The starting design is an antibody Fv that lies across two helical stretches of L-rhamnose mutarotase from Alteromonadales and reaches the loops beside them. Every structure and binding outcome here is computed, and none has been measured.

Target: MLKTHCLTLELNDDDELIALYEQYHQPGSVWPEVLVSIAGSGIEHMQIYRLGTLLVMVLQVNETFSFEAKALNDKNNPKVQEWERLMERFQKVASQDGETSKWQVMKPIFDLQNH

Starting design: VH: EVQLVESGGGLVQPGGSLRLSCAASGFTLNHGYMNWVRQAPGKGLEWVGEINLYDPAGTTHYAESVKGRFTISRDDSKNSLYLQMNSLKTEDTAVYYCARFLLFKSKKYSEKENEDPWGQGTTVTVSS VL: DIVMTQTPLSLSVTPGQPASISCKSSQSLDMPGGKVALNWVLQKPGQSPQRLIYEASKRDSGVPDRFSGSGSGTDFTLKISRVEAEDVGVYYCMQNLFTVTFGQGTKLEIK

Folding the sequences together gives this model.
């Protein structure tokens, strides 16, 4: 059974930077090492949506996934770290160097299946 | 006229602290990345760190040689940014510049807001 | 960090003659959409640095058209078609992809 997580992040408010951020996420532009990391972490589906400067990521994960394990593996992966530093050019978040994710996990407040 | 003016340099002993200021005029510090760059006597340019101006909280990054000792901050009310330097070493002796490095020029901003100015520099000497 | 290597480190040119400076990066500076995170900066004697070229080939405002930049990926060139006395100084290539690093600098002198 897949578990769903939603995360949010703000982009820098610059049309050219937003366009480039979207281009980086197109087929052929996402670095292969990033895709391999995602595929190996228990993430079955990942989608990112944008409204203005707001991003929402929807993850569907299997029972092998944990945020802690993903973060540890990414921290030890130099190409993923490099990609994360590149993405920070576009992202509006306070961070320390070496942080692997700036996405905030959203609190679920309603699930029709529980009713 | 678009201008950056650094101040606060001086002579300080190893282990000491100093705060540099960078005041902007002719444009607002509200987009792009502001950077501190230093130049040791007779040497080339060395990046020190950056601050993201799009975010009021401001994401910062630092060169490994200064990480943990230097802190960049901003004061929007004074249209200024600062470089707090702690635990100074003799190898920190340099002229310190502030500069803007835009990745792209943006249609959202005027031609002045799309310039990448450098300040005149302020000298920091770390010597016993 | 992305290492930027300039050649030559020193260049002596007869006025009116061309000059060419090479810059090589340790990894690609290309971005989607044909954009490139490579800049050229000039520091004239006794002055602060100033940007000449951005996005590898675009002249900044007020830069004479005798300056031209070219290149992509890891290999970049700055050319001055006819060197003038006011062109003396140290030229740096600079990448700003996701960090900022400078080349060692190329000192241009008039012979």
């Amino acid at each position: 059974m897949l578990k769903t997580h939603c995360l949010t992040l703000e982009l820098n408010d610059d049309d050219e930077l937003i366009a480039l951020y979207e281009q980086y996420h197109q087929p052929g532009s996402v670095w292969p090492e990033v895709l391999v990391s995602i595929a190996g972490s228990g993430i079955e589906h990942m989608q990112i949506y944008r409204l203005g400067t707001l991003l929402v990521m929807v993850l569907q994960v299997n029972e092998t996934f944990s945020f802690e394990a993903k973060a540890l593996n990414d921290k030890n992966n130099p190409k993923v770290q490099e990609w994360e530093r590149l993405m920070e050019r576009f992202q509006k978040v306070a961070s320390q160097d070496g942080e692997t994710s700036k996405w905030q996990v959203m609190k679920p407040i309603f699930d029709l299946q529980n009713h | 006229e678009v201008q950056l003016v650094e101040s606060g340099g001086g002579l300080v002993q190893p282990g000491g602290s100093l705060r540099l200021s960078c005041a902007a005029s002719g444009f607002t510090l509200n987009h792009g990345y502001m950077n501190w760059v230093r130049q040791a006597p007779g040497k080339g340019l060395e990046w020190v760190g950056e601050i993201n101006l799009y975010d009021p909280a401001g994401t910062t990054h630092y060169a490994e040689s200064v990480k943990g000792r230097f802190t960049i901050s901003r004061d929007d009310s004074k249209n200024s940014l600062y470089l707090q330097m702690n635990s100074l070493k003799t190898e920190d002796t340099a002229v310190y510049y502030c500069a803007r490095f835009l990745l792209f020029k943006s249609k959202k901003y005027s031609e002045k807001e799309n310039e990448d100015p450098w300040g005149q520099g302020t000298t920091v000497t770390v010597s016993s | 960090d992305i290492v930027m290597t300039q050649t030559p480190l020193s260049l002596s040119v007869t006025p009116g003659q061309p000059a060419s400076i090479s810059c090589k990066s340790s990894q690609s500076l290309d971005m989607p959409g044909g954009k490139v995170a490579l800049n050229w900066v000039l520091q004239k004697p006794g002055q602060s640095p100033q940007r000449l070229i951005y996005e590898a080939s675009k002249r900044d405002s007020g830069v004479p058209d005798r300056f031209s930049g070219s290149g992509s990926g890891t290999d970049f060139t700055l050319k001055i078609s006819r060197v003038e006395a006011e062109d003396v100084g140290v030229y740096y290539c600079m990448q700003n992809l996701f960090t900022v690093t400078f080349g060692q600098g190329t000192k241009l002198e008039i012979k």

Numbering runs sequentially along each chain, not by an antibody scheme. Binder residues are marked HC (heavy chain) or LC (light chain), and unmarked residues belong to the target.

HC Glu50 forms salt bridges with Arg85 and Arg89, which also hydrogen bond to the CDR-L3 backbone. CDR-L1 covers Leu20 and Tyr24, CDR-H3 lies over Leu17 and its acidic neighbours, and CDR-H2 follows the loop around Val93. This design is the first parent sequence, and a variant replaces its parent only if it does better.

The first variant is HC E50Q/T59L, in CDR-H2. HC Glu50 pairs with the arginines, while HC Thr59 hydrogen bonds to the backbone of Val93 and Ala94. Together the mutations are predicted to destabilize the complex. HC Gln50 finds no lasting partner, and HC Leu59 rests against Glu88 and Val93 without the hydrogen bonds. Nonpolar contact probably fails to repay the lost polar interactions.

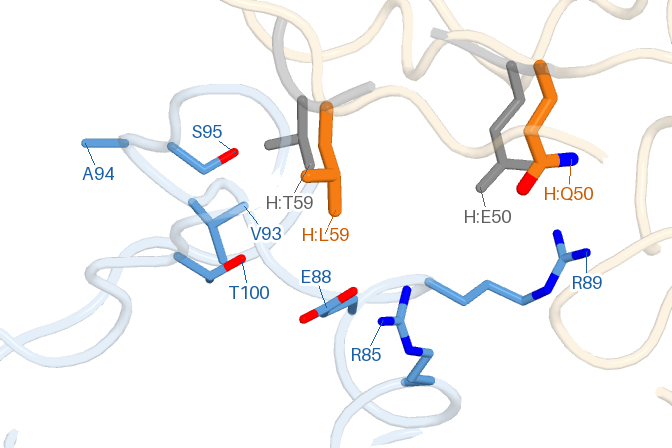
HC E50Q/T59L near Arg85, Glu88, Arg89 and Val93, with old side chains gray, new ones orange and target residues blue. These views use one predicted model apiece and draw its polar contacts as dashes; the text goes by what most predictions agree on, which may be fewer bonds.

LC D30G removes a CDR-L1 side chain that only grazes Tyr24. Predicted binding is essentially unchanged. The glycine is just as peripheral, which suggests that the aspartate contributes little to the interface.

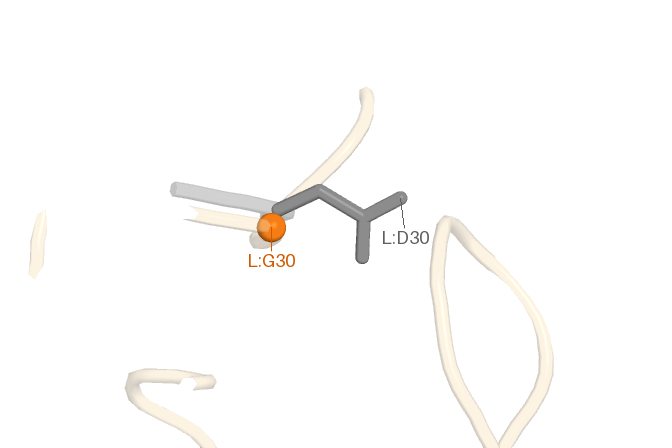
LC D30G, with no target residue near enough to be drawn.

In CDR-H3, HC S106D replaces a serine at the fringe of Asp14 and Glu16. The variant performs about like the parent sequence in silico. The aspartate hydrogen bonds to the backbone of Asp15 and Glu16, but brings its charge close to their carboxylates and that of Asp14. Bonding and repulsion may roughly cancel.

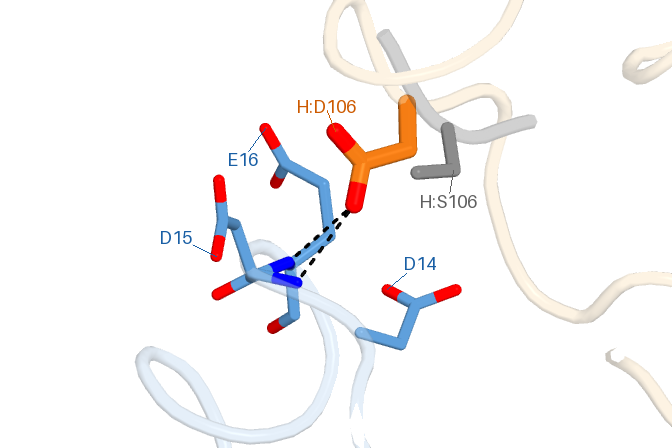
HC S106D beside Asp14, Asp15 and Glu16.

LC L97W/F98Q alters CDR-L3, where LC Leu97 touches Leu86 and LC Phe98 lies against Glu82, Arg85 and Leu86. By the model, binding is about as likely as before. LC Gln98 makes little contact, while LC Trp97 reaches Trp31 and Leu86 and hydrogen bonds to Tyr24. The indole plausibly makes up for the missing phenyl ring.

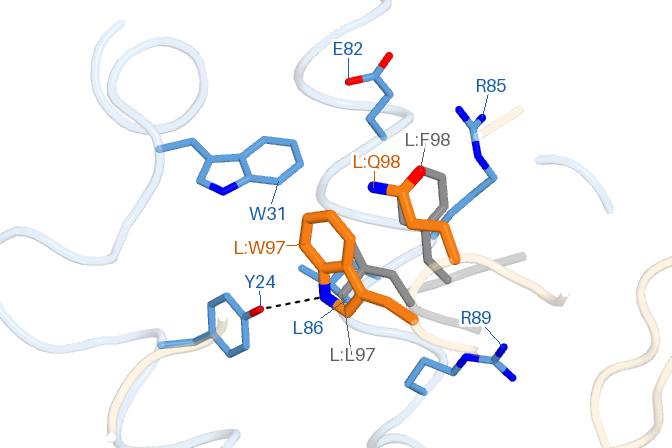
LC L97W/F98Q among Tyr24, Trp31, Glu82, Arg85, Leu86 and Arg89.

HC E50Q alone neutralizes the glutamate that bridges Arg85 and Arg89. The predicted stability of the complex hardly moves. The glutamine hydrogen bonds to Arg85, and CDR-H3 gains contacts with Glu16. The salt bridges therefore look dispensable here, and the earlier loss with HC E50Q/T59L probably comes from the leucine or from the combination.

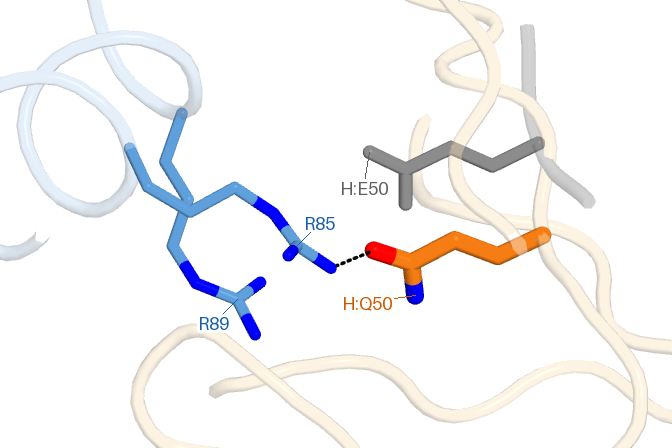
HC E50Q facing Arg85 and Arg89.

LC G33L adds a side chain in CDR-L1, where the glycine merely brushes Gln23. This variant is predicted to bind more tightly and becomes the parent sequence. The leucine settles against Ala19, Leu20 and Gln23, on neighbouring turns of a helix. The likely gain is burial of nonpolar surface that glycine leaves uncovered.

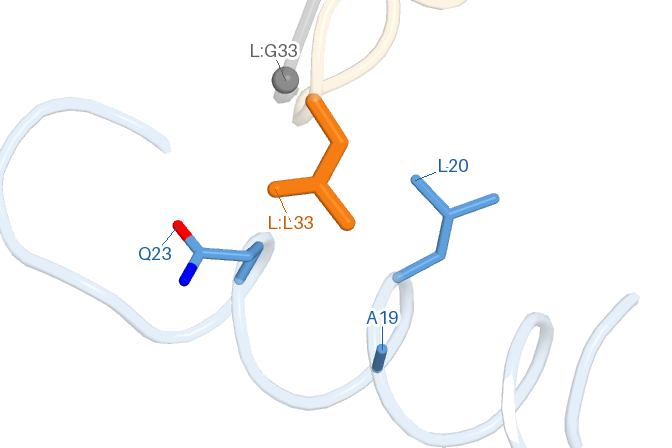
LC G33L with Ala19, Leu20 and Gln23.

HC S106Y/LC L33I changes that leucine on the helix, along with the serine, which now hydrogen bonds to Asp14. Predicted binding stays level, so the parent sequence stands. HC Tyr106 lies against Glu16 and Leu17, while LC Ile33 keeps Leu20 and Gln23 but misses Ala19. Either both mutations are tolerated or their effects offset each other.

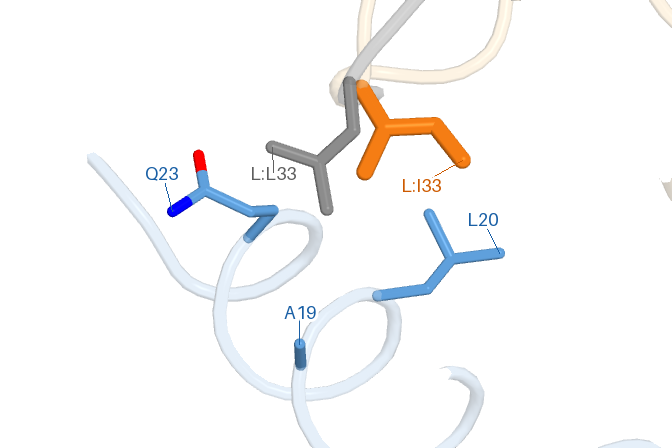
LC L33I next to Ala19, Leu20 and Gln23.

In HC F104L/LC L97T, the residues replaced are a CDR-H3 phenylalanine covering Glu16, Leu17 and Leu20, and the leucine that meets Leu86. The variant underperforms in silico. HC Leu104 keeps the same neighbours, whereas LC Thr97 retains its backbone hydrogen bond to Arg89 but loses Leu86. Uncovering Leu86 is the likelier cost, although neither mutation is tested alone.

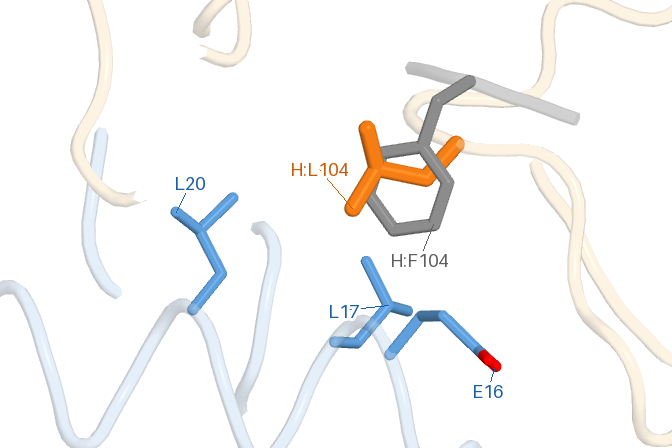
HC F104L with Glu16, Leu17 and Leu20.

LC F98E puts a carboxylate in place of the ring that spans Glu82, Arg85 and Leu86. Predicted binding is far weaker. The glutamate gains a salt bridge to Arg85, but gives up the ring's packing and sits close to Glu82. Lost burial and charge repulsion probably add together. Glutamine is tolerated here in the earlier pair, but it is uncharged and has a tryptophan beside it.

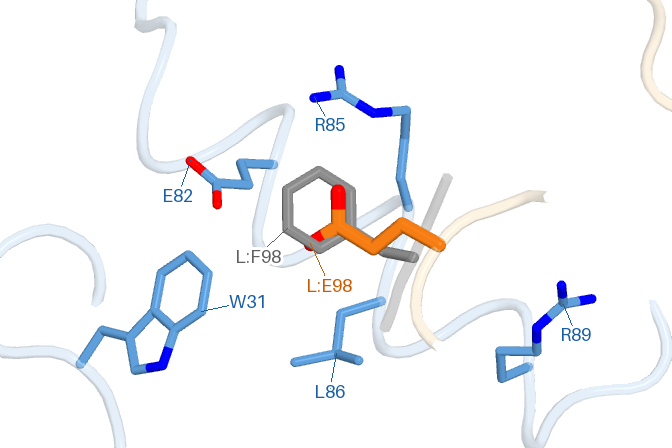
LC F98E among Trp31, Glu82, Arg85, Leu86 and Arg89.

LC M31L exchanges a methionine that lies across Leu20 and Tyr24. By the model, the variant is less likely to bind. The leucine holds Leu20 but no longer reaches Tyr24. Both side chains are hydrophobic, so the longer, unbranched shape of methionine may be what suits this spot.

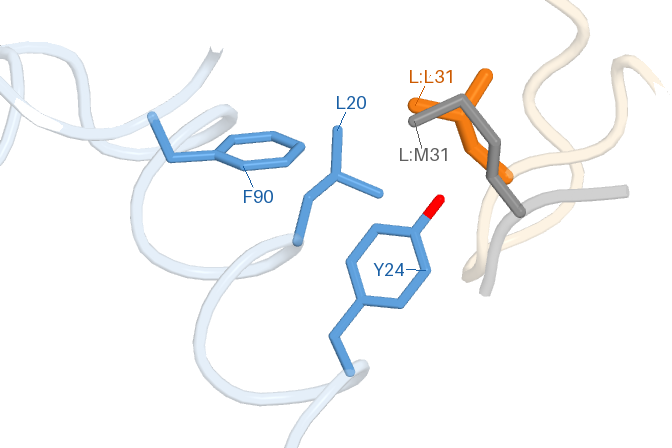
LC M31L near Leu20, Tyr24 and Phe90.

HC T59M/F104H changes the threonine bonded to the Val93 backbone and the phenylalanine over Glu16, Leu17 and Leu20. The result is predicted to bind more weakly. HC Met59 touches Glu88, Val93 and Ser95, and bonds to Val93 through its own backbone. HC His104 hydrogen bonds to Asp14 and Glu16 but leaves Leu20. Polar bonds that compete with water may be a poor trade for covering Leu20, though the methionine could equally be responsible.

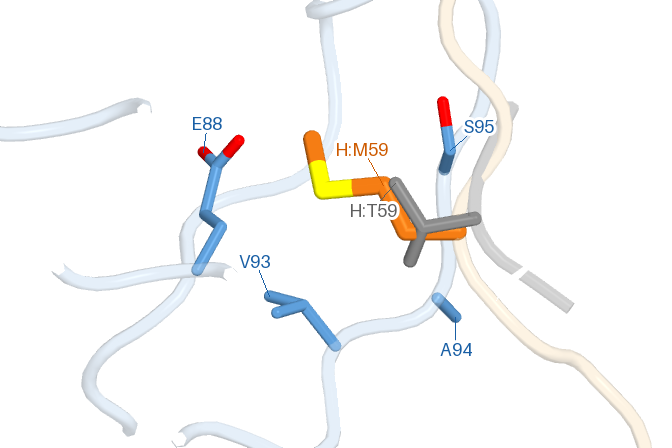
HC T59M alongside Glu88, Val93, Ala94 and Ser95.

HC L103I moves the branch point of a leucine that, in the current parent sequence, leans on Arg89. The model shows no real change in binding. The isoleucine has no persistent contact with the target, so that packing seems to matter little.

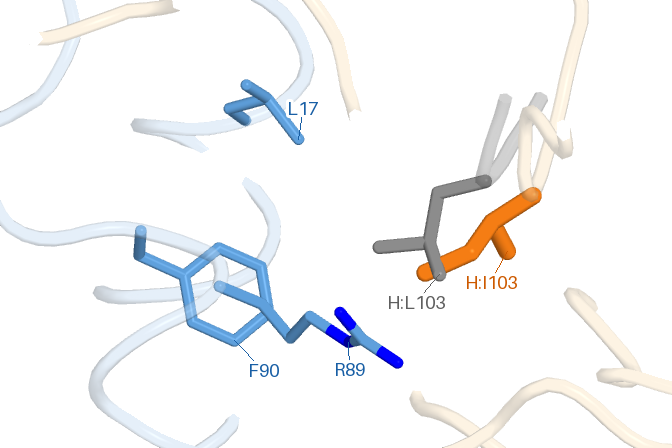
HC L103I with Leu17, Arg89 and Phe90.

HC Y33T/F104V replaces two aromatic residues with small, branched ones. HC Tyr33, in CDR-H1, rests on Arg89 and hydrogen bonds to its backbone, and HC Phe104 covers Glu16, Leu17 and Leu20. The pair is predicted to stabilize the complex, and both mutations enter the parent sequence. HC Thr33 scarcely reaches Arg89, while HC Val104 keeps Leu17 and Leu20 and lets go of Glu16. The contacts do not explain the gain. Relief of crowding is possible, but neither mutation can take the credit alone.

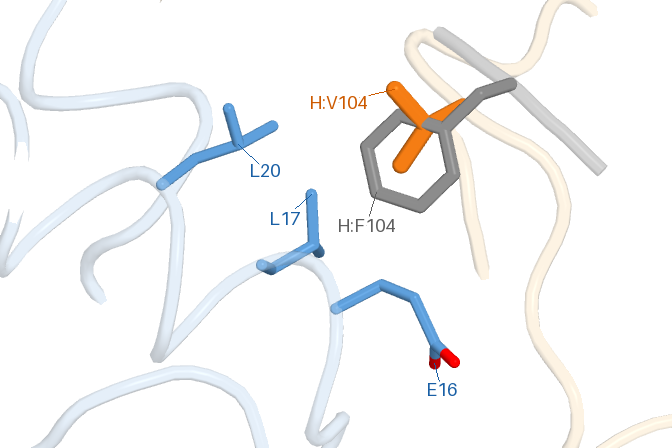
HC F104V beside Glu16, Leu17 and Leu20.

HC T59H/LC P32K replaces a threonine now only skimming Glu88 and Val93, and a proline seated on Leu20, Gln23 and Tyr24. In silico it underperforms the parent sequence. HC His59 lies against Glu88 and Val93. LC Lys32 hydrogen bonds to Ser29 but leaves Leu20, and the adjacent LC Met31 loses Tyr24. A loosened hydrophobic patch is a plausible cause, although the histidine may contribute, since every variant with a larger residue at HC 59 fares worse.

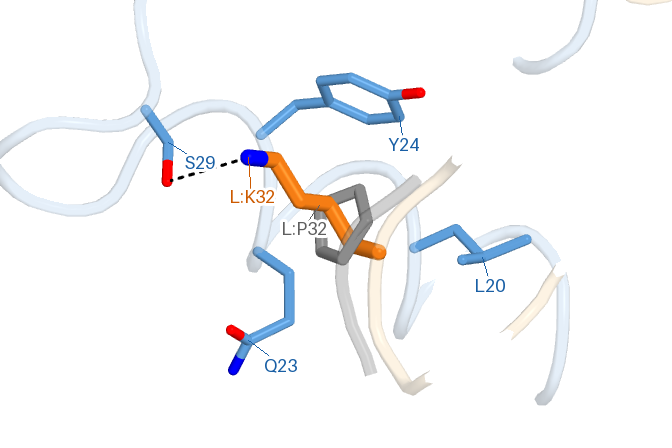
LC P32K near Leu20, Gln23, Tyr24 and Ser29.

The best design overall carries LC G33L and HC Y33T/F104V. It is predicted to bind far more tightly than the starting design, and its interface is modelled with confidence.

Final design: VH: EVQLVESGGGLVQPGGSLRLSCAASGFTLNHGTMNWVRQAPGKGLEWVGEINLYDPAGTTHYAESVKGRFTISRDDSKNSLYLQMNSLKTEDTAVYYCARFLLVKSKKYSEKENEDPWGQGTTVTVSS VL: DIVMTQTPLSLSVTPGQPASISCKSSQSLDMPLGKVALNWVLQKPGQSPQRLIYEASKRDSGVPDRFSGSGSGTDFTLKISRVEAEDVGVYYCMQNLFTVTFGQGTKLEIK

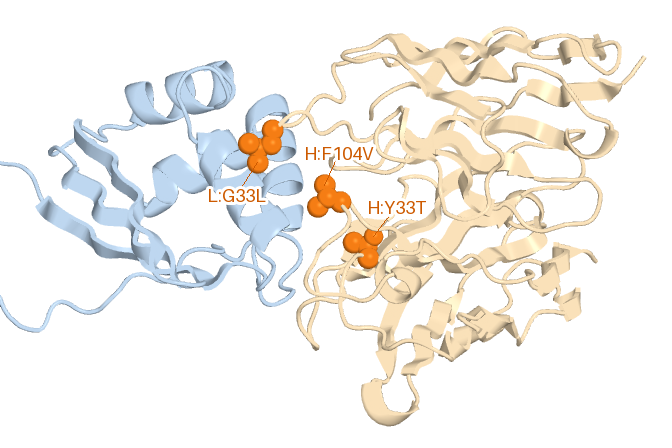
The final complex, with the target pale blue, the binder pale orange and the side chains that differ from the start as orange spheres.

The predictions favor a binder that covers the nonpolar surface of the target's helices with well-fitted side chains. Around Leu17, Ala19, Leu20 and Tyr24, that means methionine at LC 31, proline at LC 32, an aliphatic residue such as leucine at LC 33, and a hydrophobic residue at HC 104, where valine does well alongside HC Thr33. Leu86 wants hydrophobic cover from LC 97 and LC 98, apparently with an aromatic ring at one of them.

Polar contacts surround these patches. The CDR-L3 backbone and HC Glu50 hold Arg85 and Arg89, framework HC His61 bonds to Arg85 and Glu88, and HC 106 to 108 meet Asp13, Asp14 and Glu16. The charge at HC 50 appears optional, and LC 30, HC 103 and HC 106 tolerate the mutations tried.

The model most clearly disfavors an acidic residue at LC 98, beside Glu82. On the weaker evidence of paired mutations, it also disfavors bulk at HC 59, a small polar residue at LC 97, and polar replacements at LC 32 or HC 104 that give up Leu20 in exchange for hydrogen bonds.